Biochemist: The target is a muconolactone isomerase domain-containing protein, with this sequence: MNFTLPLLMTLLPAAVIAQSQSGATSGMTNPPVPKTTEVLVIETPKQGVTFQQIIAVMPDEVRATAQLYLDGKIRQWYSRGDGRGVVFIIDATSEDEAKAIVESLPLSKQQLLDHQYVALGPFMPLRMLIGPAAQR

The starting design is a 94-residue minibinder: EEEEELLEELEEIIEELQEFFIFFMFELYERLGVFLKPYKKAIKELIDDKEEGKEEYEEIIDIVFEVFEEILEKLMEIYEEELEEIEEMEEELQ

Structure prediction before any mutation:
Amino acid sequence: MNFTLPLLMTLLPAAVIAQSQSGATSGMTNPPVPKTTEVLVIETPKQGVTFQQIIAVMPDEVRATAQLYLDGKIRQWYSRGDGRGVVFIIDATSEDEAKAIVESLPLSKQQLLDHQYVALGPFMPLRMLIGPAAQR
Amino acid sequence: EEEEELLEELEEIIEELQEFFIFFMFELYERLGVFLKPYKKAIKELIDDKEEGKEEYEEIIDIVFEVFEEILEKLMEIYEEELEEIEEMEEELQ
């Protein structure tokens, strides 16, 4: 009585599928590297920072910010729509350059803010947005 | 026990007051950038002609900051009045 033989024939396809996908990322191994032409900086008050702590520094902060803006190092800034901080657009070609500019500001020197940096550049080639056509 | 619930509610209101005034301060800060935008272009043109644009640039910045500092003082006064009212309510419950 051989009732076990038919069940073994249904488990083989999984290994074949795994091998056929090995090339899915090969078209992405050498994408064009976008040039950094500006840096997005997201600033959020640290947990537990009070209004009194921030407003005490704000006169110095706005003077330094306005100077950097009029000098062209800060291209724009925005209040976050969620009320949790500020966003800068920095004229910089690397995150380290933007970090040197922004973290020299008084609020950052007082260690009142957390920072997130996102390097930005020209829109990447359409080929990268569509993804690799590895399985055409 | 009802008094402890009221005290917890007042502490939450204080936290909301903090967040609300921080939000207003960042909105005011953003509007400074909008206000400076037309001056950035004009000042850059003056500086490219050399020397004379720098003094006008500094004068405009000083005027803007005097106004901004007066607004910050008023904002702090309003915040302190609101906070004092809440803290008086907390003291009455303790």
């Amino acid at each position: 009585m051989n009732f076990t033989l038919p069940l073994l024939m249904t488990l083989l396809p999984a290994a074949v599928i795994a091998q056929s996908q090995s090339g899915a990322t090969s078209g992405m191994t050498n994408p064009p590297v976008p040039k950094t032409t500006e840096v997005l900086v997201i600033e959020t008050p640290k947990q537990g920072v009070t209004f009194q702590q921030i407003i005490a520094v704000m006169p110095d902060e706005v003077r330094a910010t306005a100077q950097l803006y009029l000098d062209g190092k800060i291209r724009q800034w925005y209040s976050r729509g969620d009320g949790r901080g500020v966003v800068f657009i920095i004229d910089a070609t690397s995150e380290d350059e933007a970090k040197a500019i922004v973290e020299s500001l008084p609020l950052s020197k007082q260690q009142l803010l957390d920072h997130q940096y996102v390097a930005l550049g020209p829109f990447m080639p359409l080929r990268m947005l569509i993804g690799p056509a590895a399985q055409r | 026990e009802e008094e402890e619930e009221l005290l917890e509610e007042l502490e939450e209101i204080i936290e909301e007051l903090q967040e609300f005034f921080i939000f207003f301060m960042f909105e005011l800060y953003e509007r400074l950038g909008v206000f400076l935008k037309p001056y950035k272009k004009a000042i850059k043109e003056l500086i490219d002609d050399k020397e004379e644009g720098k003094e006008e640039y500094e004068e405009i910045i000083d005027i803007v900051f005097e106004v901004f500092e007066e607004i910050l003082e008023k904002l702090m006064e309003i915040y302190e009045e609101e906070l004092e009212e809440i803290e008086e309510m907390e003291e009455e419950l303790q």

Where does it sit?

Structural biologist: Two binder helices lie across a largely hydrophobic site, formed by the target's helical stretch from F51 to D71 and the strands bearing W77, S79 and V86. All structures and outcomes here are model predictions, so experiments could tell a different story.

Biochemist: Does Y29L, in the binder's first helix, tend to improve or spoil binding?

Structural biologist: It is predicted to spoil it. Y29 reaches the target's M58, V86 and F88 and hydrogen-bonds to E61 and T65. Leucine loses these while still touching V62, T65 and W77, so it probably underfills the pocket.

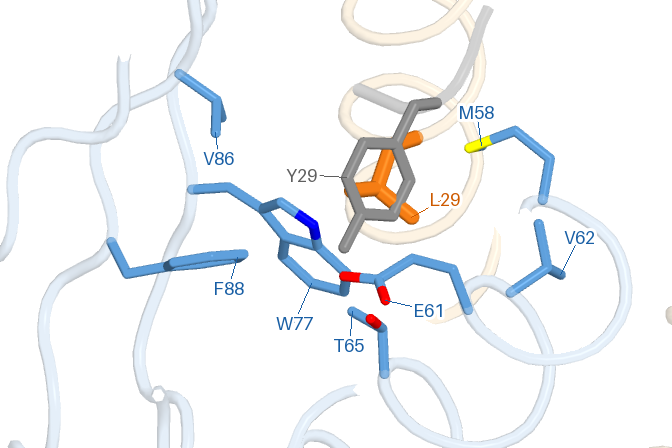
Y29L near target M58, E61, T65 and W77, with the old side chain gray, the new one orange and target residues blue. Here and below, any dashes link polar atoms that lie close in one sampled model; the text counts only contacts that most of the models share.

Biochemist: Is F26S harmful or helpful to the complex?

Structural biologist: Very harmful in the model, which can no longer place the binder reliably. F26 rests against the target's P45, G85 and V86, a nonpolar patch that small, polar serine would presumably leave uncovered.

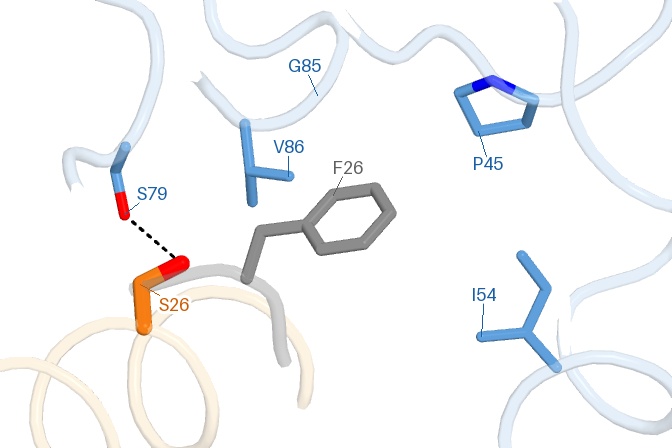
F26S with target P45, G85 and V86.

Biochemist: Is E27F an improvement or a regression?

Structural biologist: Neither; predicted binding is on par. The binder gives up a hydrogen bond to the target's S79, which the new ring only grazes. That bond appears dispensable.

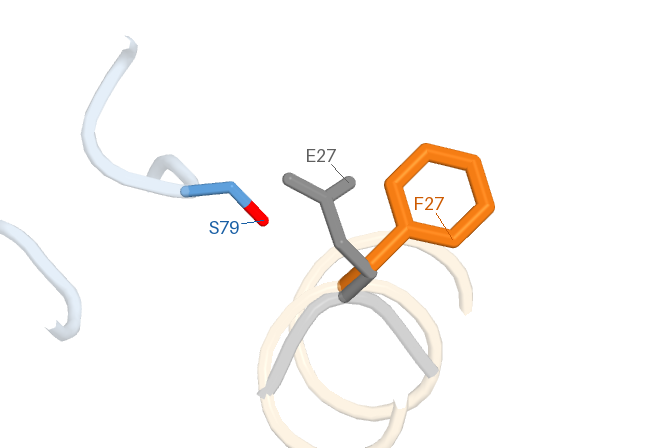
E27F beside target S79, with the old binder laid onto the new pose.

Biochemist: Does F26H tend to strengthen or weaken binding?

Structural biologist: It is predicted to weaken it greatly, leaving no dependable arrangement. Histidine keeps a ring but is smaller and more polar. As with serine, I infer that the patch around the target's P45 needs a larger hydrophobic face.

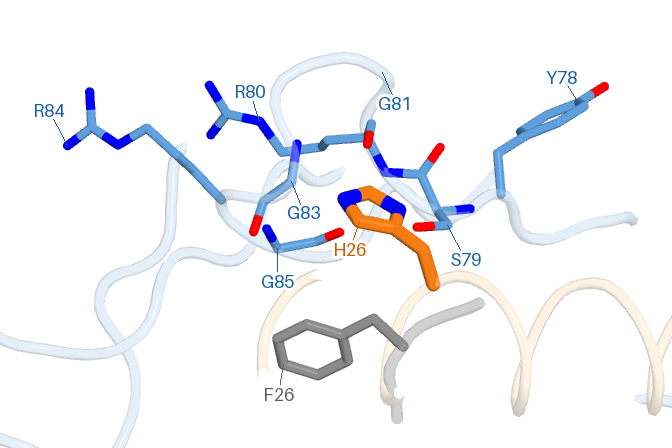
F26H overlaid on the earlier pose, near target S79, G83 and G85.

Biochemist: Does Y79L, in the second helix, harm or help?

Structural biologist: It does great harm in the prediction, and the docking becomes uncertain. The binder's Y79 lies against the target's F51 and Q52. Leucine may lack the reach or flat surface to replace it.

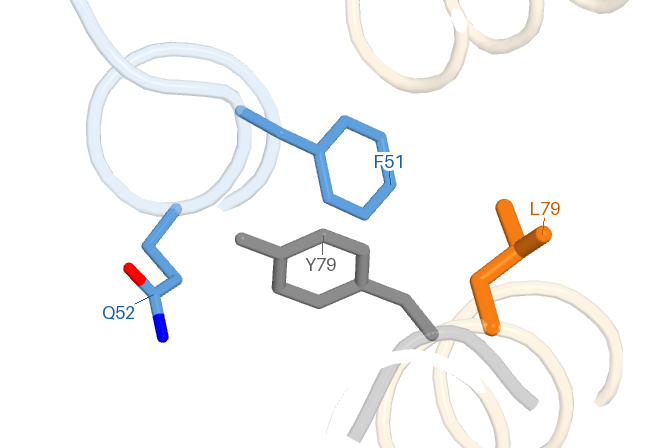
Y79L overlaid on the earlier pose, with target F51 and Q52.

Biochemist: Is E30W+L32D+I61F a step forward or back?

Structural biologist: A long step back, with no trustworthy complex predicted. E30 meets the target's Y78 and S79, L32 its V62 and W77, and I61 its L70. Burying aspartate could be costly and the new rings could crowd, but I cannot separate those effects.

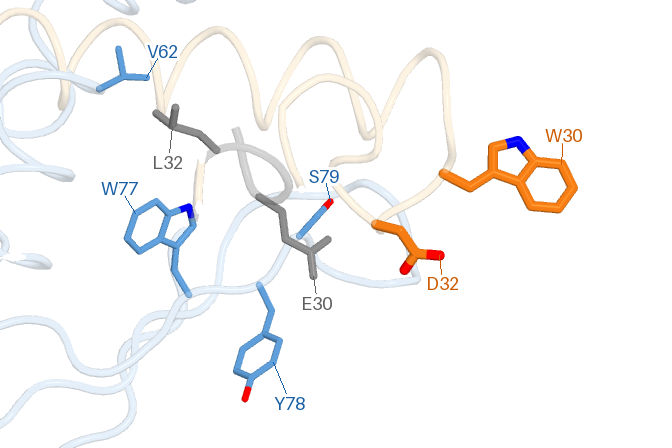
E30W and L32D overlaid on the earlier pose, with target V62, W77, Y78 and S79.

Biochemist: Does E27Q+Y29F+L36S improve or spoil binding?

Structural biologist: It is expected to spoil it badly; the model finds no convincing fit. The mutations alter the partner of the target's S79, remove Y29's hydroxyl and shrink the leucine covering the target's A66 and Y69. This design alone cannot assign the blame.

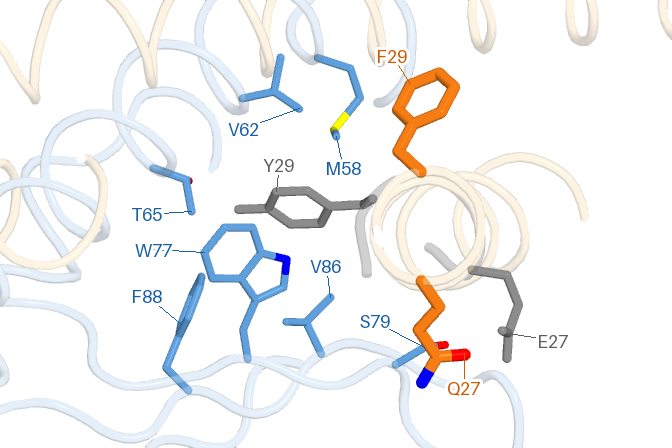
Y29F and E27Q overlaid on the earlier pose, with target T65, W77 and S79.

Biochemist: Is E30V harmful or helpful?

Structural biologist: Roughly neutral, as modelled. Valine loses the hydrogen bond to the target's S79 backbone but touches W77 and V86 as well as Y78 and S79. Extra packing may offset the lost bond.

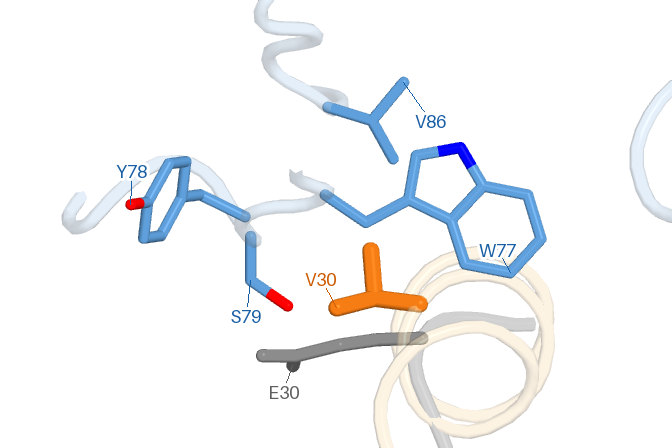
E30V against target W77, Y78, S79 and V86.

Biochemist: Is Y29N+G33E+F65N an improvement or a regression?

Structural biologist: A large predicted regression, with the binder's position unresolved. Both aromatics touching the target's V62 become small and polar, while glutamate replaces a glycine lying close to its Y69 and W77. Lost packing or crowding could each contribute.

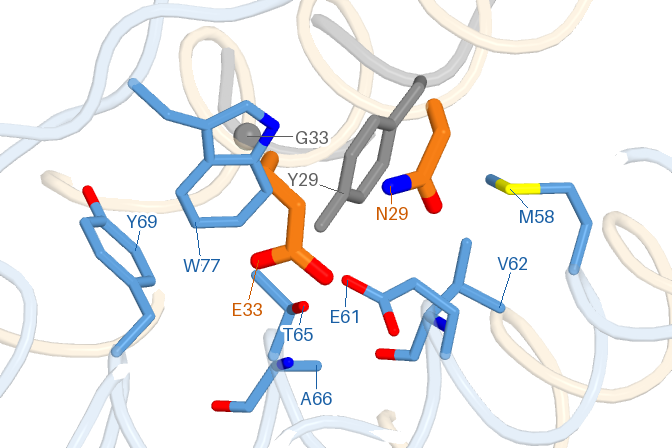
Y29N and G33E overlaid on the earlier pose, with target V62, Y69 and W77.

Biochemist: Does M25L tend to improve or spoil binding?

Structural biologist: It improves predicted binding and replaces the starting sequence as the best design so far. Leucine keeps methionine's contacts with the target's F51, I54 and M58 and adds I55, while the binder's F26 now reaches I54. The branched shape seems to suit this hydrophobic surface.

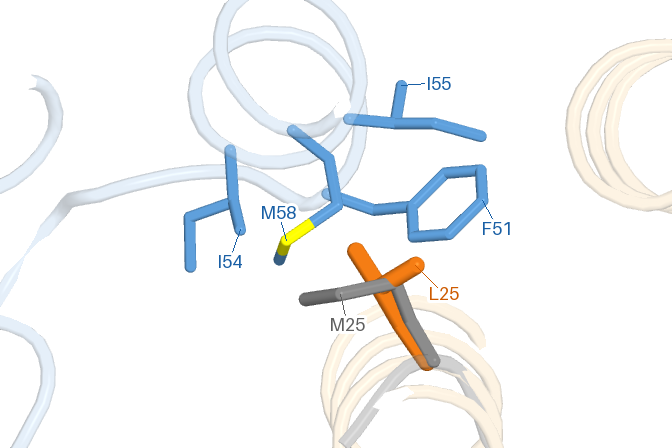
M25L among target F51, I54, I55 and M58.

Biochemist: On top of that, is F23K harmful or helpful?

Structural biologist: Helpful in the model, so it stays. Both side chains touch the target's G83, and the binder's E27 loses its bond to S79. The contacts do not explain the gain.

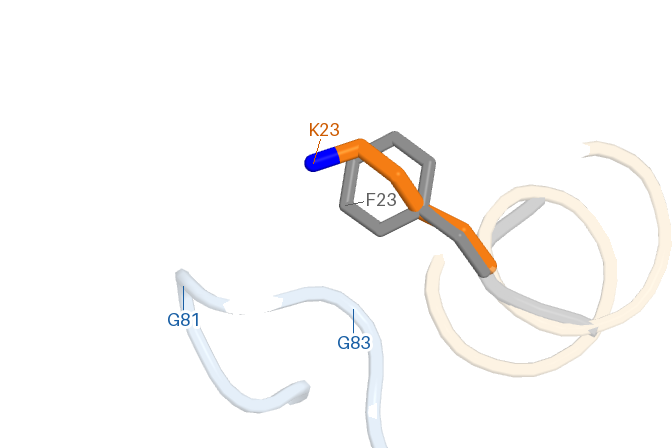
F23K near target G81 and G83.

Biochemist: How does L32V+Y57K+F65M compare with the best design so far?

Structural biologist: It is a predicted improvement, and all three carry forward. V32 touches the target's W77 as well as V62. Where Y57 was only touching L70, lysine adds a salt bridge to D71 and a hydrogen bond to Q67. M65 trades A66 for P59, keeping V62 and R63. The binder's K40 also gains hydrogen bonds to the target backbone at I74 and R75. No single mutation can take the credit.

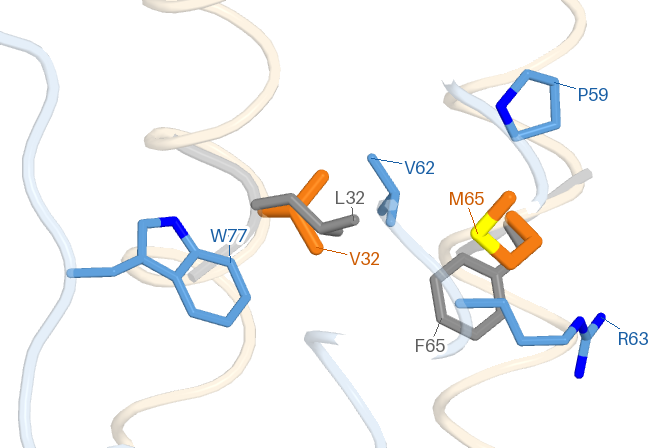
F65M and L32V with target P59, V62, R63 and W77, the old binder laid onto the new pose.

Biochemist: Does K23M strengthen or weaken binding?

Structural biologist: It seems to do neither in the prediction, so lysine remains. Methionine touches the target's G83 too. The earlier gain therefore probably owes more to removing phenylalanine than to adding charge.

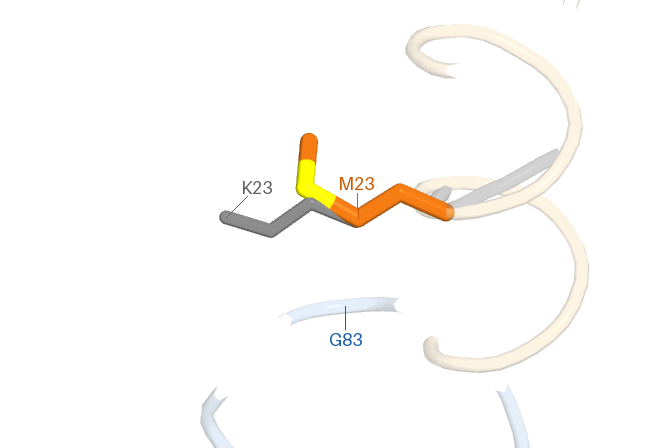
K23M beside target G83.

Biochemist: Does L25E harm or help?

Structural biologist: The predicted harm is severe, and no reliable binding mode remains. Glutamate would put a charge against the target's F51, I54, I55 and M58, which offer nothing to compensate for stripping away its water.

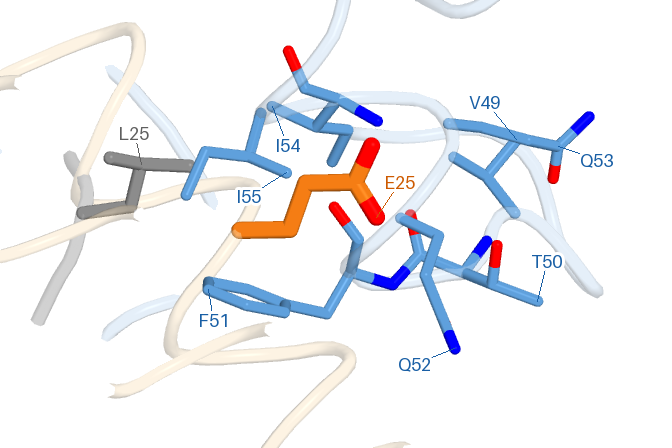
L25E overlaid on the earlier pose, near target F51, I54 and I55.

Biochemist: Is Y29F alone an improvement or a regression?

Structural biologist: Neither; it is modelled as on par, and tyrosine stays. Phenylalanine loses the hydrogen bonds to the target's E61 and T65 but still meets M58, V62, T65 and V86, and adds F88. Given the leucine result, the ring appears to matter more than the hydroxyl.

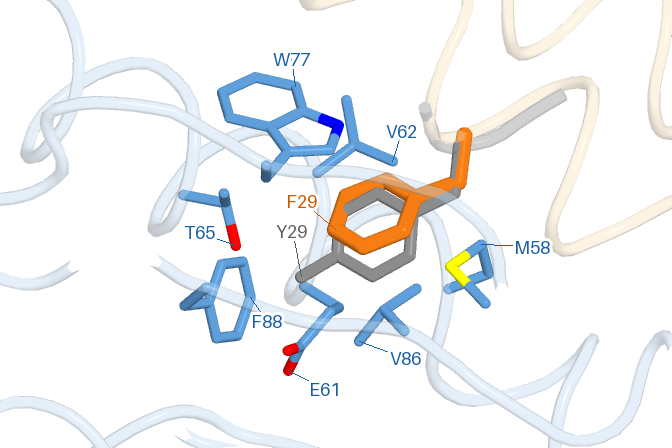
Y29F among target M58, E61, T65, V86 and F88.

Biochemist: Does E30A improve or spoil binding?

Structural biologist: Apparently neither, in the model. Alanine still touches the target's Y78 and S79 but loses the hydrogen bonds to W77 and S79. Together with valine, this suggests glutamate is optional, though it is retained.

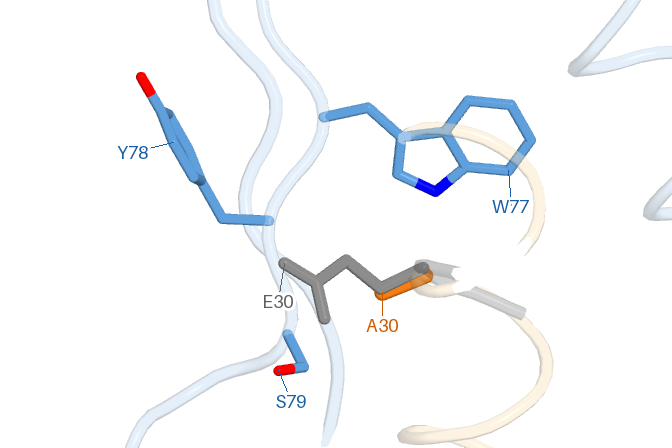
E30A with target W77, Y78 and S79.

Biochemist: Is L36Q+E58L+V67E harmful or helpful?

Structural biologist: Very harmful, by prediction, with the binder's placement in doubt. L36 covers the target's A66, Y69 and L70, and E58 forms a salt bridge to R63 and a hydrogen bond to Q67. The binder's V67 has no consistent target contact, but a charge there might disturb its fold. Any of these could matter.

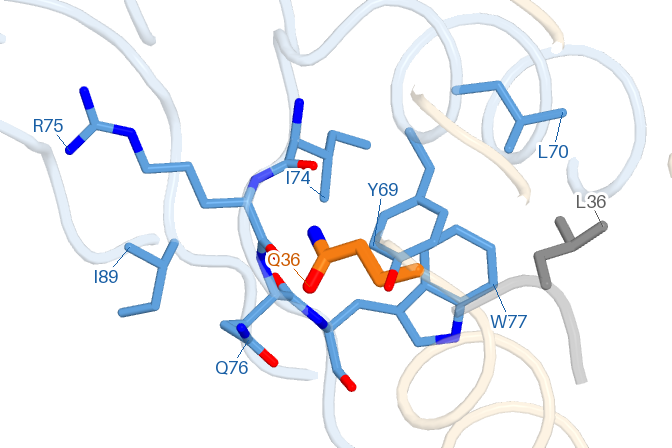
L36Q overlaid on the earlier pose, near target Y69, L70 and W77.

Biochemist: Is E58T+M65Y+I71V a step forward or back?

Structural biologist: Far back in the model, with no credible docking. Threonine cannot keep the salt bridge to the target's R63, and tyrosine may fit poorly around P59, V62 and R63, although phenylalanine sat there earlier. The binder's I71 has no lasting target contact. The cause remains unresolved.

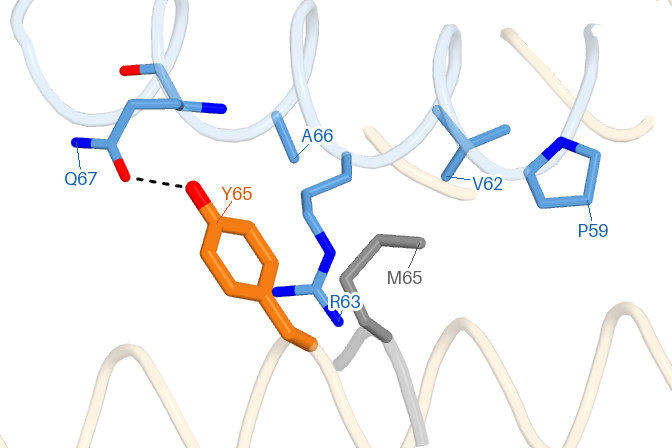
M65Y with target P59, V62 and R63.

Biochemist: Does R31Q tend to improve or spoil binding?

Structural biologist: Predicted binding is about the same, and arginine stays. Neither side chain engages the target consistently, which fits the neutral result.

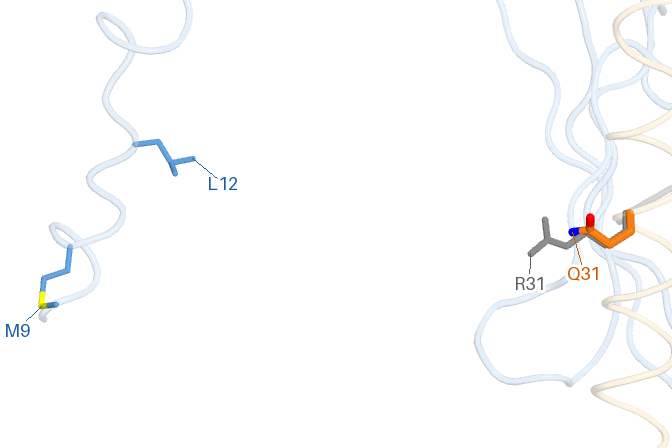
R31Q with target M9 and L12.

Biochemist: Which design is best overall?

Structural biologist: The one carrying F23K+M25L+L32V+Y57K+F65M. Its predicted binding is far better than the start's, and its interface is modelled with confidence.

Its sequence is: EEEEELLEELEEIIEELQEFFIKFLFELYERVGVFLKPYKKAIKELIDDKEEGKEEKEEIIDIVMEVFEEILEKLMEIYEEELEEIEEMEEELQ

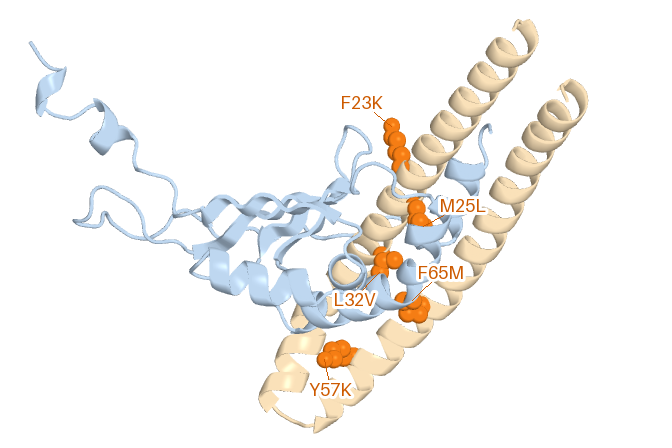
The final complex, with the target pale blue, the binder pale orange and side chains that differ from the start as orange spheres.

Biochemist: What does this target want from a binder?

Structural biologist: The predictions favor a hydrophobic center: leucine at binder position 25 against the target's F51, I54, I55 and M58, phenylalanine at 26 over P45 and V86, tyrosine or phenylalanine at 29 beside V62 and T65, and tyrosine at 79 against F51 and Q52.

Around that, they favor nonpolar V32, L36 and M65 on the binder, with K57 pairing with the target's D71 and E58 with its R63, although these were only changed in groups. Binder positions 27, 30 and 31 tolerate the single mutations tried, and 23 does better with a flexible chain than with phenylalanine. The predictions argue against a charge at 25, smaller polar residues at 26, and swapping the ring at 29 or 79 for leucine.